Biochemist: The surface this nanobody covers is a helical face of a bacterial cytoplasmic protein, together with neighboring strands and loops.

The target sequence is: MSRTLREQLAVQVVIKEIQEAYRQRKLIKTGDCIDDMLRDSLFEADVEKVILNATSIEKVMPATSSRASSPKNTHYVIPGESTKCIKIFCKVCSNYHPETGEFMMWRLTSFCISK

The starting binder is: EVQLVESGGGLVQPGGSLRLSCAASGFTLSSVLAIGWVRRAPGKGEELVARINPLLGLTSYADSVKGRFTISADISKNTAYLQMNSLRVEDTAVYYCARLDPPPFYGYDTFSYWGQGTLVTVSS

In silico complex, binder last:
Amino acid sequence: MSRTLREQLAVQVVIKEIQEAYRQRKLIKTGDCIDDMLRDSLFEADVEKVILNATSIEKVMPATSSRASSPKNTHYVIPGESTKCIKIFCKVCSNYHPETGEFMMWRLTSFCISK
Amino acid sequence: EVQLVESGGGLVQPGGSLRLSCAASGFTLSSVLAIGWVRRAPGKGEELVARINPLLGLTSYADSVKGRFTISADISKNTAYLQMNSLRVEDTAVYYCARLDPPPFYGYDTFSYWGQGTLVTVSS
Repeated sequence: MSRTLREQLAVQVVIKEIQEAYRQRKLIKTGDCIDDMLRDSLFEADVEKVILNATSIEKVMPATSSRASSPKNTHYVIPGESTKCIKIFCKVCSNYHPETGEFMMWRLTSFCISK
Repeated sequence: EVQLVESGGGLVQPGGSLRLSCAASGFTLSSVLAIGWVRRAPGKGEELVARINPLLGLTSYADSVKGRFTISADISKNTAYLQMNSLRVEDTAVYYCARLDPPPFYGYDTFSYWGQGTLVTVSS
């Protein structure tokens, strides 16, 4: 029965990791993320609100695209809203070195208005 | 093959200090998302006390220990530490070192490796 509590604990660790990376300017936006934000007229204040208010992770999935640098890379979908209370699709990826398996960085890979 | 071995627990008076160690084997600290310390007092649930991303040095603490406890990692020794200062009776618990990675998919017992724990008793 404590399995669910341990899953919740692990989710909170990931959320805290992403939030602290953001605060220390170590959450790196990809080109796709920047394109999303420009298209949807989203600003840094929207990113801050979604990331720092995060309390849950909606979905966890491996990075399986041909552009993934490592099979350990993992995508996390974070539910949230813009400063204008519009639903946001926010996806963050943990990136690992393909040869050594060492953790490298947190990347913000998608940040757009949810359809 | 993944193992985490805690040490450094013991009996200490209120206001005292202890340093816990977590020796990791079967993986390198630089390869994980986080190493954390979780404590469990008798009759209570588990509380995440502190966590660290060893490569980036990103840390966080439970409100109950902020300013008193410090987590650190020495990648060259493959060991994480918890420095506990200004200890209080309510810090009495078994302290577990844990490798805290969520699974890539839904809700199985496939995340986190835990040590056997080290007892910290704070009593006058």

What happens in the first round, with the binder mutations Leu58Thr and Leu100Gln?

Structural biologist: All the structures and binding effects here come from computation, not measurement. Binder Leu58, in CDR2, rests against target Glu20, Ala21 and Gln24, while Leu100, in CDR3, meets target Val13. The pair is predicted to diminish binding, so the start remains the incumbent, our best design so far. The variant cannot be placed reliably, and neither mutation can be blamed alone.

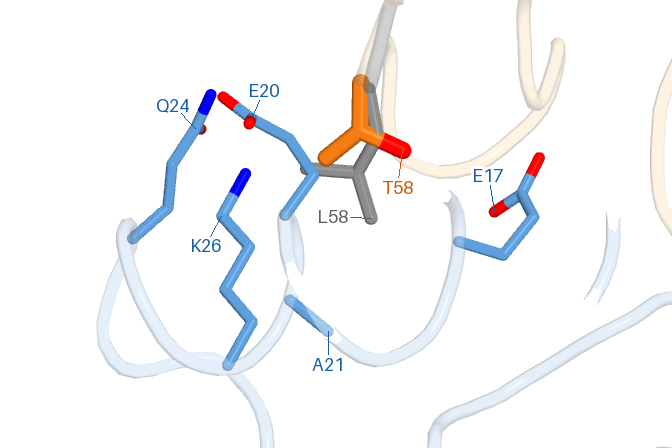
Leu58Thr is overlaid on the earlier pose near target Glu20, Ala21 and Gln24, with the old side chain gray, the new one orange and target residues blue. In every panel, a dashed line is a polar contact in that particular model; the description keeps to bonds found in a majority of the models.

Biochemist: What about Gly107Ser in CDR3?

Structural biologist: Gly107 has no persistent contact with the target. The mutation is computed to be neutral and is not kept. Serine finds no lasting partner either, and binder Trp114 loses contact with target Leu9.

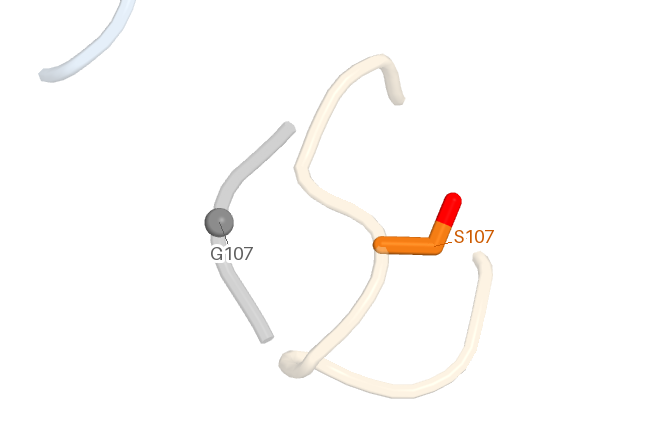
Gly107Ser is shown with the old binder overlaid on the new pose and no target residue close enough to draw.

Biochemist: And Asp109Pro, in the same loop?

Structural biologist: Asp109 forms a salt bridge with target Arg3 but also sits near the target's negatively charged Glu7. The mutation is predicted to boost binding greatly, giving a new incumbent. Proline lies against target Ala10, Val14 and Tyr76, and binder Leu100, Pro103 and Tyr108 gain contacts, although a few others are lost. Removing charge repulsion and adding a rigid nonpolar ring probably outweighs the lost salt bridge.

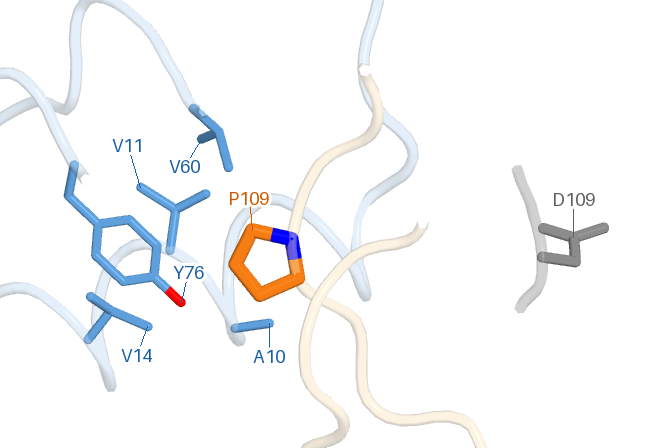
Asp109Pro is shown near target Ala10, Val14 and Tyr76, with the old binder overlaid on the new pose.

Biochemist: How do Leu33Asn and Pro102Met fare on that background?

Structural biologist: Leu33, in CDR1, nestles against target Glu17, Phe103 and Trp106, whereas binder Pro102 only grazes target Lys72, Thr74 and Tyr96. Together the mutations are computed to be strongly unfavorable, and both are dropped. No trustworthy pose emerges. Putting polar asparagine against two aromatic rings may be costly, but so may losing proline's restraint on CDR3.

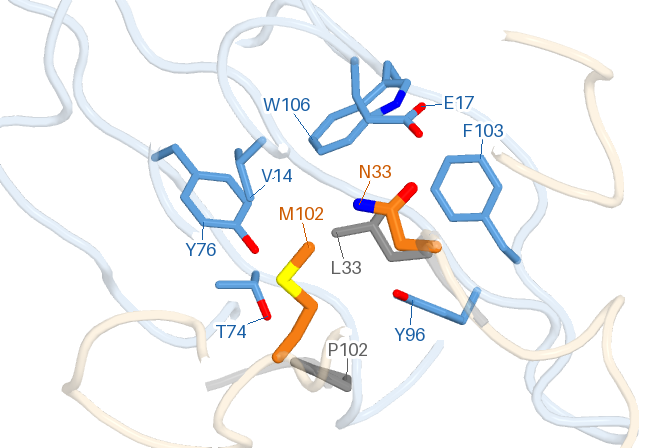
Leu33Asn and Pro102Met are shown with target Glu17, Thr74, Tyr96, Phe103 and Trp106.

Biochemist: What does Phe105Leu do?

Structural biologist: Binder Phe105 leans on target Pro62. Predicted binding is essentially unchanged, so the incumbent stays. Leucine only brushes Pro62, which suggests that the ring's contact contributes little.

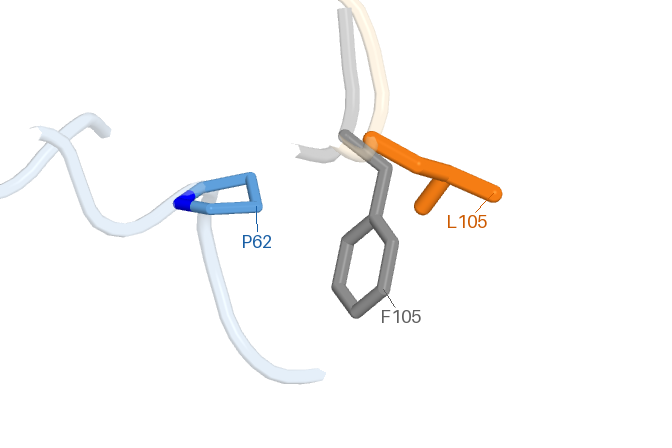
Phe105Leu is shown beside target Pro62.

Biochemist: And Arg51Lys, in CDR2?

Structural biologist: Arg51 touches target Val13 and forms a salt bridge with target Glu17. The swap is computed to make little difference, and arginine is retained. Lysine preserves both interactions, so either positive side chain appears to serve.

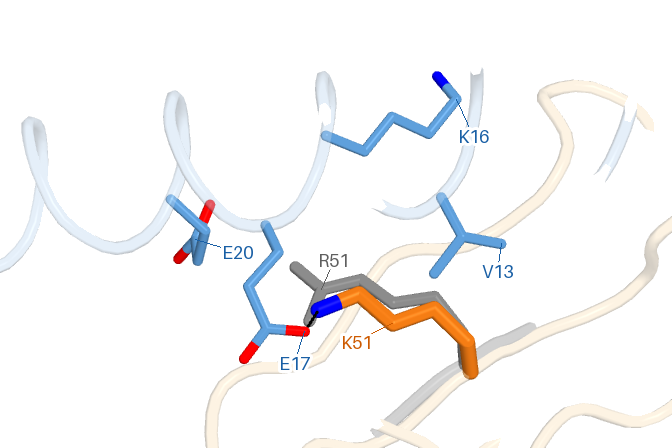
Arg51Lys is shown with target Val13, Lys16 and Glu17.

Biochemist: What comes of Leu58Gly?

Structural biologist: In the incumbent, Leu58 covers target Glu17, Glu20, Ala21 and Gln24. Glycine is predicted to diminish binding sharply and is discarded. It scarcely reaches Glu20 and Gln24, and the backbone of binder Leu56 loses its hydrogen bond to target Lys26. Removing the side chain probably leaves this patch of helix uncovered.

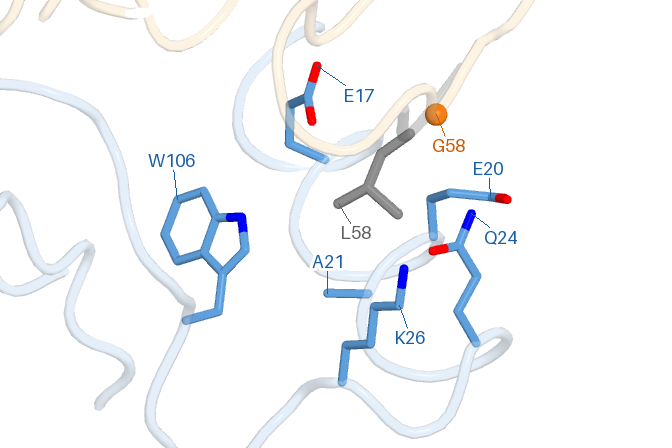
Leu58Gly is shown with target Glu17, Glu20, Ala21 and Gln24.

Biochemist: The next round combines Leu58Phe and Phe105Gly. How does it compare?

Structural biologist: Binder Leu58 sits on that same patch, and Phe105 on target Pro62. The combination is computed to be favorable, and both mutations enter the incumbent. Phe58 keeps leucine's partners and extends to target Lys26, although the hydrogen bond from binder Leu56 is again lost. Gly105 makes only glancing contact with Pro62. The larger ring plausibly covers more of the helix, but this round cannot separate its effect from the glycine's.

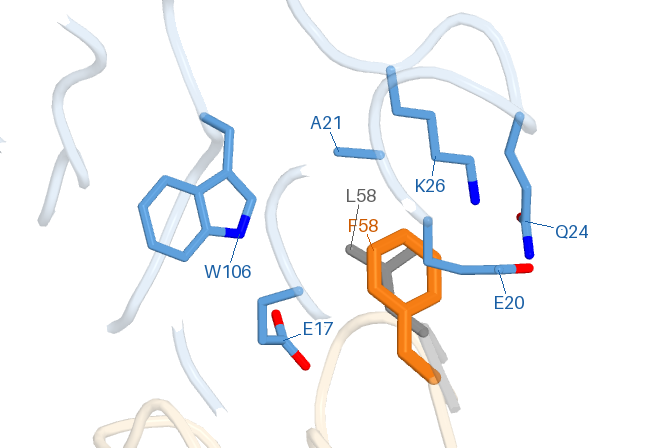
Leu58Phe is shown with target Glu17, Glu20, Ala21, Gln24 and Lys26.

Biochemist: What about Leu100Thr?

Structural biologist: Binder Leu100 now contacts target Ala10 and Val13. The mutation is predicted to diminish binding, so leucine stays. Threonine only skims Val13, and is probably too short and polar for this hydrophobic spot.

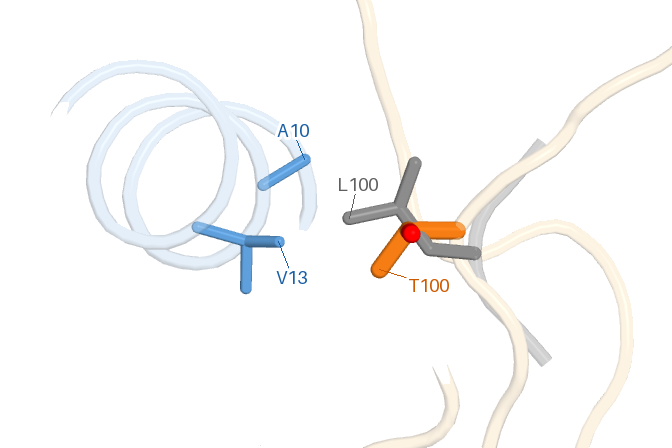
Leu100Thr is shown with target Ala10 and Val13.

Biochemist: How does Arg51Glu fare?

Structural biologist: Binder Arg51 still touches target Val13 and pairs with target Glu17. Reversing its charge is computed to be unfavorable and is not carried forward. Glutamate reaches both residues, but the salt bridge gives way to neighboring negative charges. Since lysine is tolerated, charge is the likely explanation.

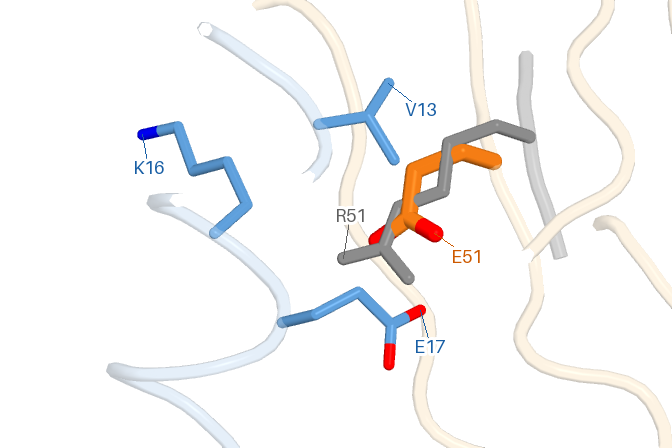
Arg51Glu is shown with target Val13, Lys16 and Glu17.

Biochemist: What happens with Phe58His?

Structural biologist: Binder Phe58 spans target Glu17, Glu20, Ala21, Gln24 and Lys26. Histidine is predicted to diminish binding greatly, leaving the incumbent in place. It forms hydrogen bonds to Glu17 and Gln24 but no longer lies against Gln24 or Lys26. Those bonds apparently cannot replace broad nonpolar contact, perhaps because a polar ring must give up water to make them.

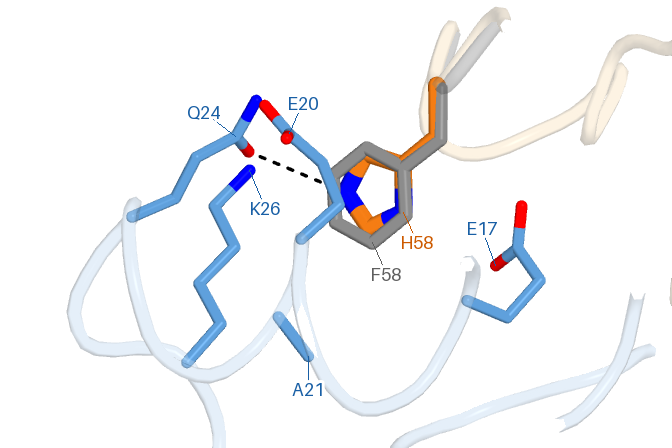
Phe58His is shown with target Glu17, Glu20, Ala21, Gln24 and Lys26.

Biochemist: And Phe58Lys?

Structural biologist: The patch under the phenylalanine includes target Glu17 and Glu20. Lysine is computed to be highly unfavorable and is set aside. Its pose is too uncertain to assign contacts. My inference is that this position needs to cover target Ala21 and the carbon stems around it more than it needs to complement the acids.

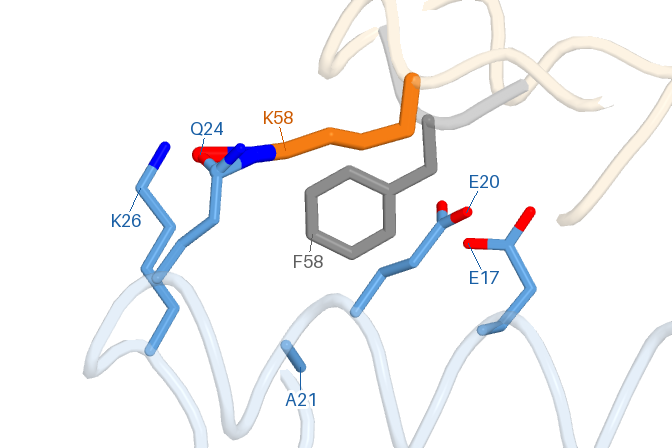
Phe58Lys is shown with target Glu17, Glu20, Ala21, Gln24 and Lys26.

Biochemist: What do Ser31Gln and Phe111Asp do together?

Structural biologist: The backbone of binder Ser31 forms a hydrogen bond to target Lys72, and binder Phe111 sits on target Leu9, Ala10 and Val13. This pair is predicted to diminish binding severely, and neither is kept. Gln31 bonds to the backbone of target Thr100 and touches target Gly101 and Glu102, while Asp111 holds no stable contact. Losing the ring from a hydrophobic patch is a plausible cause, though neither mutation is tested alone.

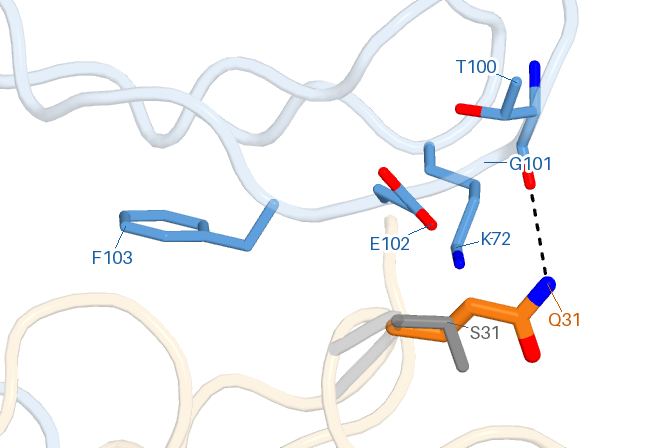
Ser31Gln is shown with target Lys72, Thr100, Gly101 and Glu102.

Biochemist: How about Leu100Gly?

Structural biologist: The leucine lies across target Ala10 and Val13. Its removal is computed to be unfavorable, so the incumbent stands. Glycine loses both contacts, and the backbones of binder Ser30 and Ser31 lose their hydrogen bonds to target Phe103 and Lys72. As with threonine, too little nonpolar bulk is the likely problem.

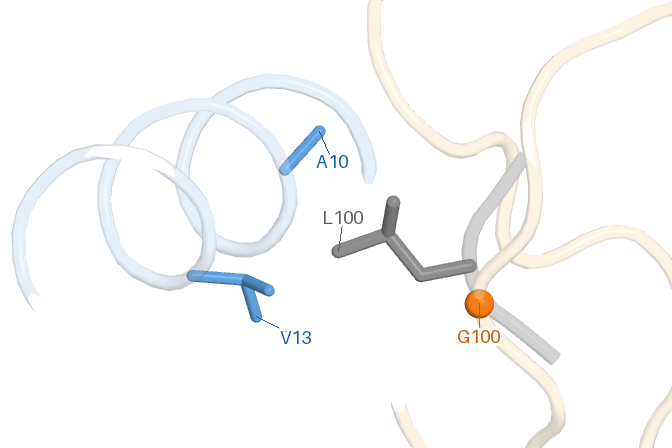
Leu100Gly is shown with target Ala10 and Val13.

Biochemist: What does Leu55Ser do in CDR2?

Structural biologist: Leu55 rests on target Phe103. Serine is predicted to boost binding and joins the incumbent. It maintains contact with Phe103 and adds a hydrogen bond to that residue's backbone. The small hydroxyl side chain probably satisfies a polar group that leucine cannot.

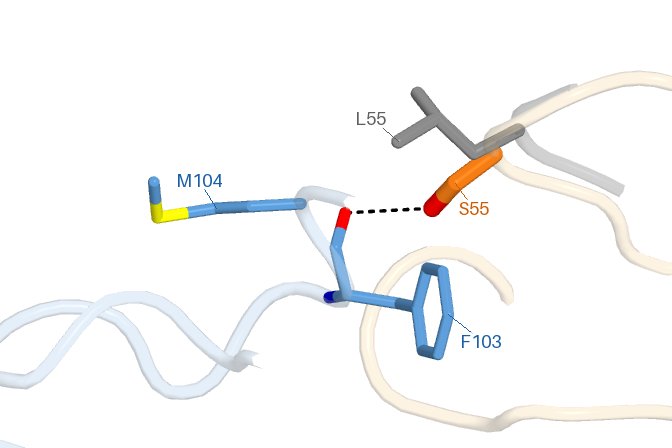
Leu55Ser is shown with target Phe103 and Met104.

Biochemist: And Ser31Asn?

Structural biologist: Binder Ser31 still bonds through its backbone to target Lys72. The mutation is computed to be roughly neutral and is not adopted. Asparagine keeps that bond, adds others to the backbones of target Thr100 and Glu102, and touches target Gly101, while binder Ser30 stops resting against Glu102. The contacts do not clearly explain why the extra bonds bring no gain.

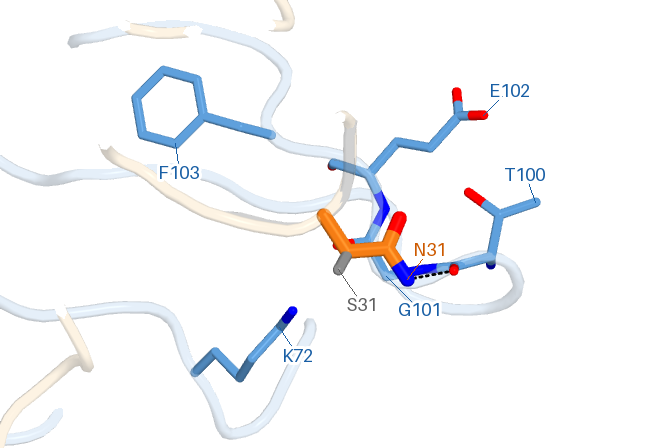
Ser31Asn is shown with target Lys72, Thr100, Gly101 and Glu102.

Biochemist: Which design comes out best overall?

Structural biologist: The one carrying Leu55Ser, Leu58Phe, Phe105Gly and Asp109Pro. Together these are predicted to boost binding greatly over the start, and the interface is modelled with confidence.

Its sequence is: EVQLVESGGGLVQPGGSLRLSCAASGFTLSSVLAIGWVRRAPGKGEELVARINPSLGFTSYADSVKGRFTISADISKNTAYLQMNSLRVEDTAVYYCARLDPPPGYGYPTFSYWGQGTLVTVSS

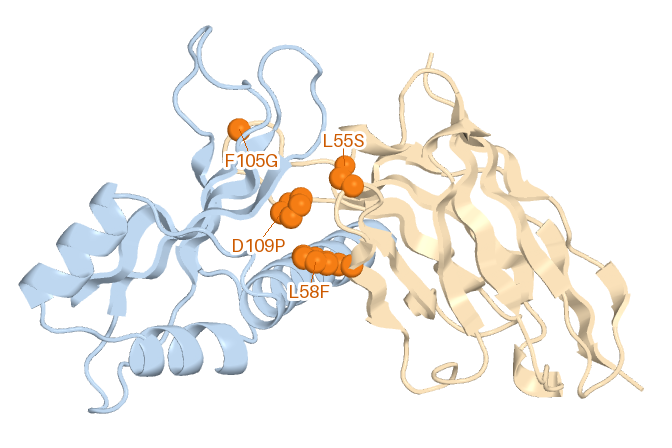
The whole final complex is shown with the target pale blue, the binder pale orange and the side chains that differ from the start as orange spheres.

Biochemist: So what does this target want from a binder?

Structural biologist: The predictions favor nonpolar cover along its helix. That means proline rather than aspartate at binder position 109, leucine at 100 and probably phenylalanine at 111, all gathered around target Ala10. Farther along, binder position 58 suits a large hydrophobic residue, phenylalanine or leucine, over target Ala21. Binder Leu33 seems worth keeping against the target's aromatic rings, though the evidence there, as at 111, comes from paired mutations.

The favored polar interactions are specific: arginine or lysine at binder position 51 for target Glu17, and serine at 55 for the backbone of target Phe103. Binder positions 105 and 107 appear more tolerant. The predictions argue against an acid at 51, a small residue at 100, and glycine, histidine or lysine at 58, where added hydrogen bonds seem a poor trade for hydrophobic contact.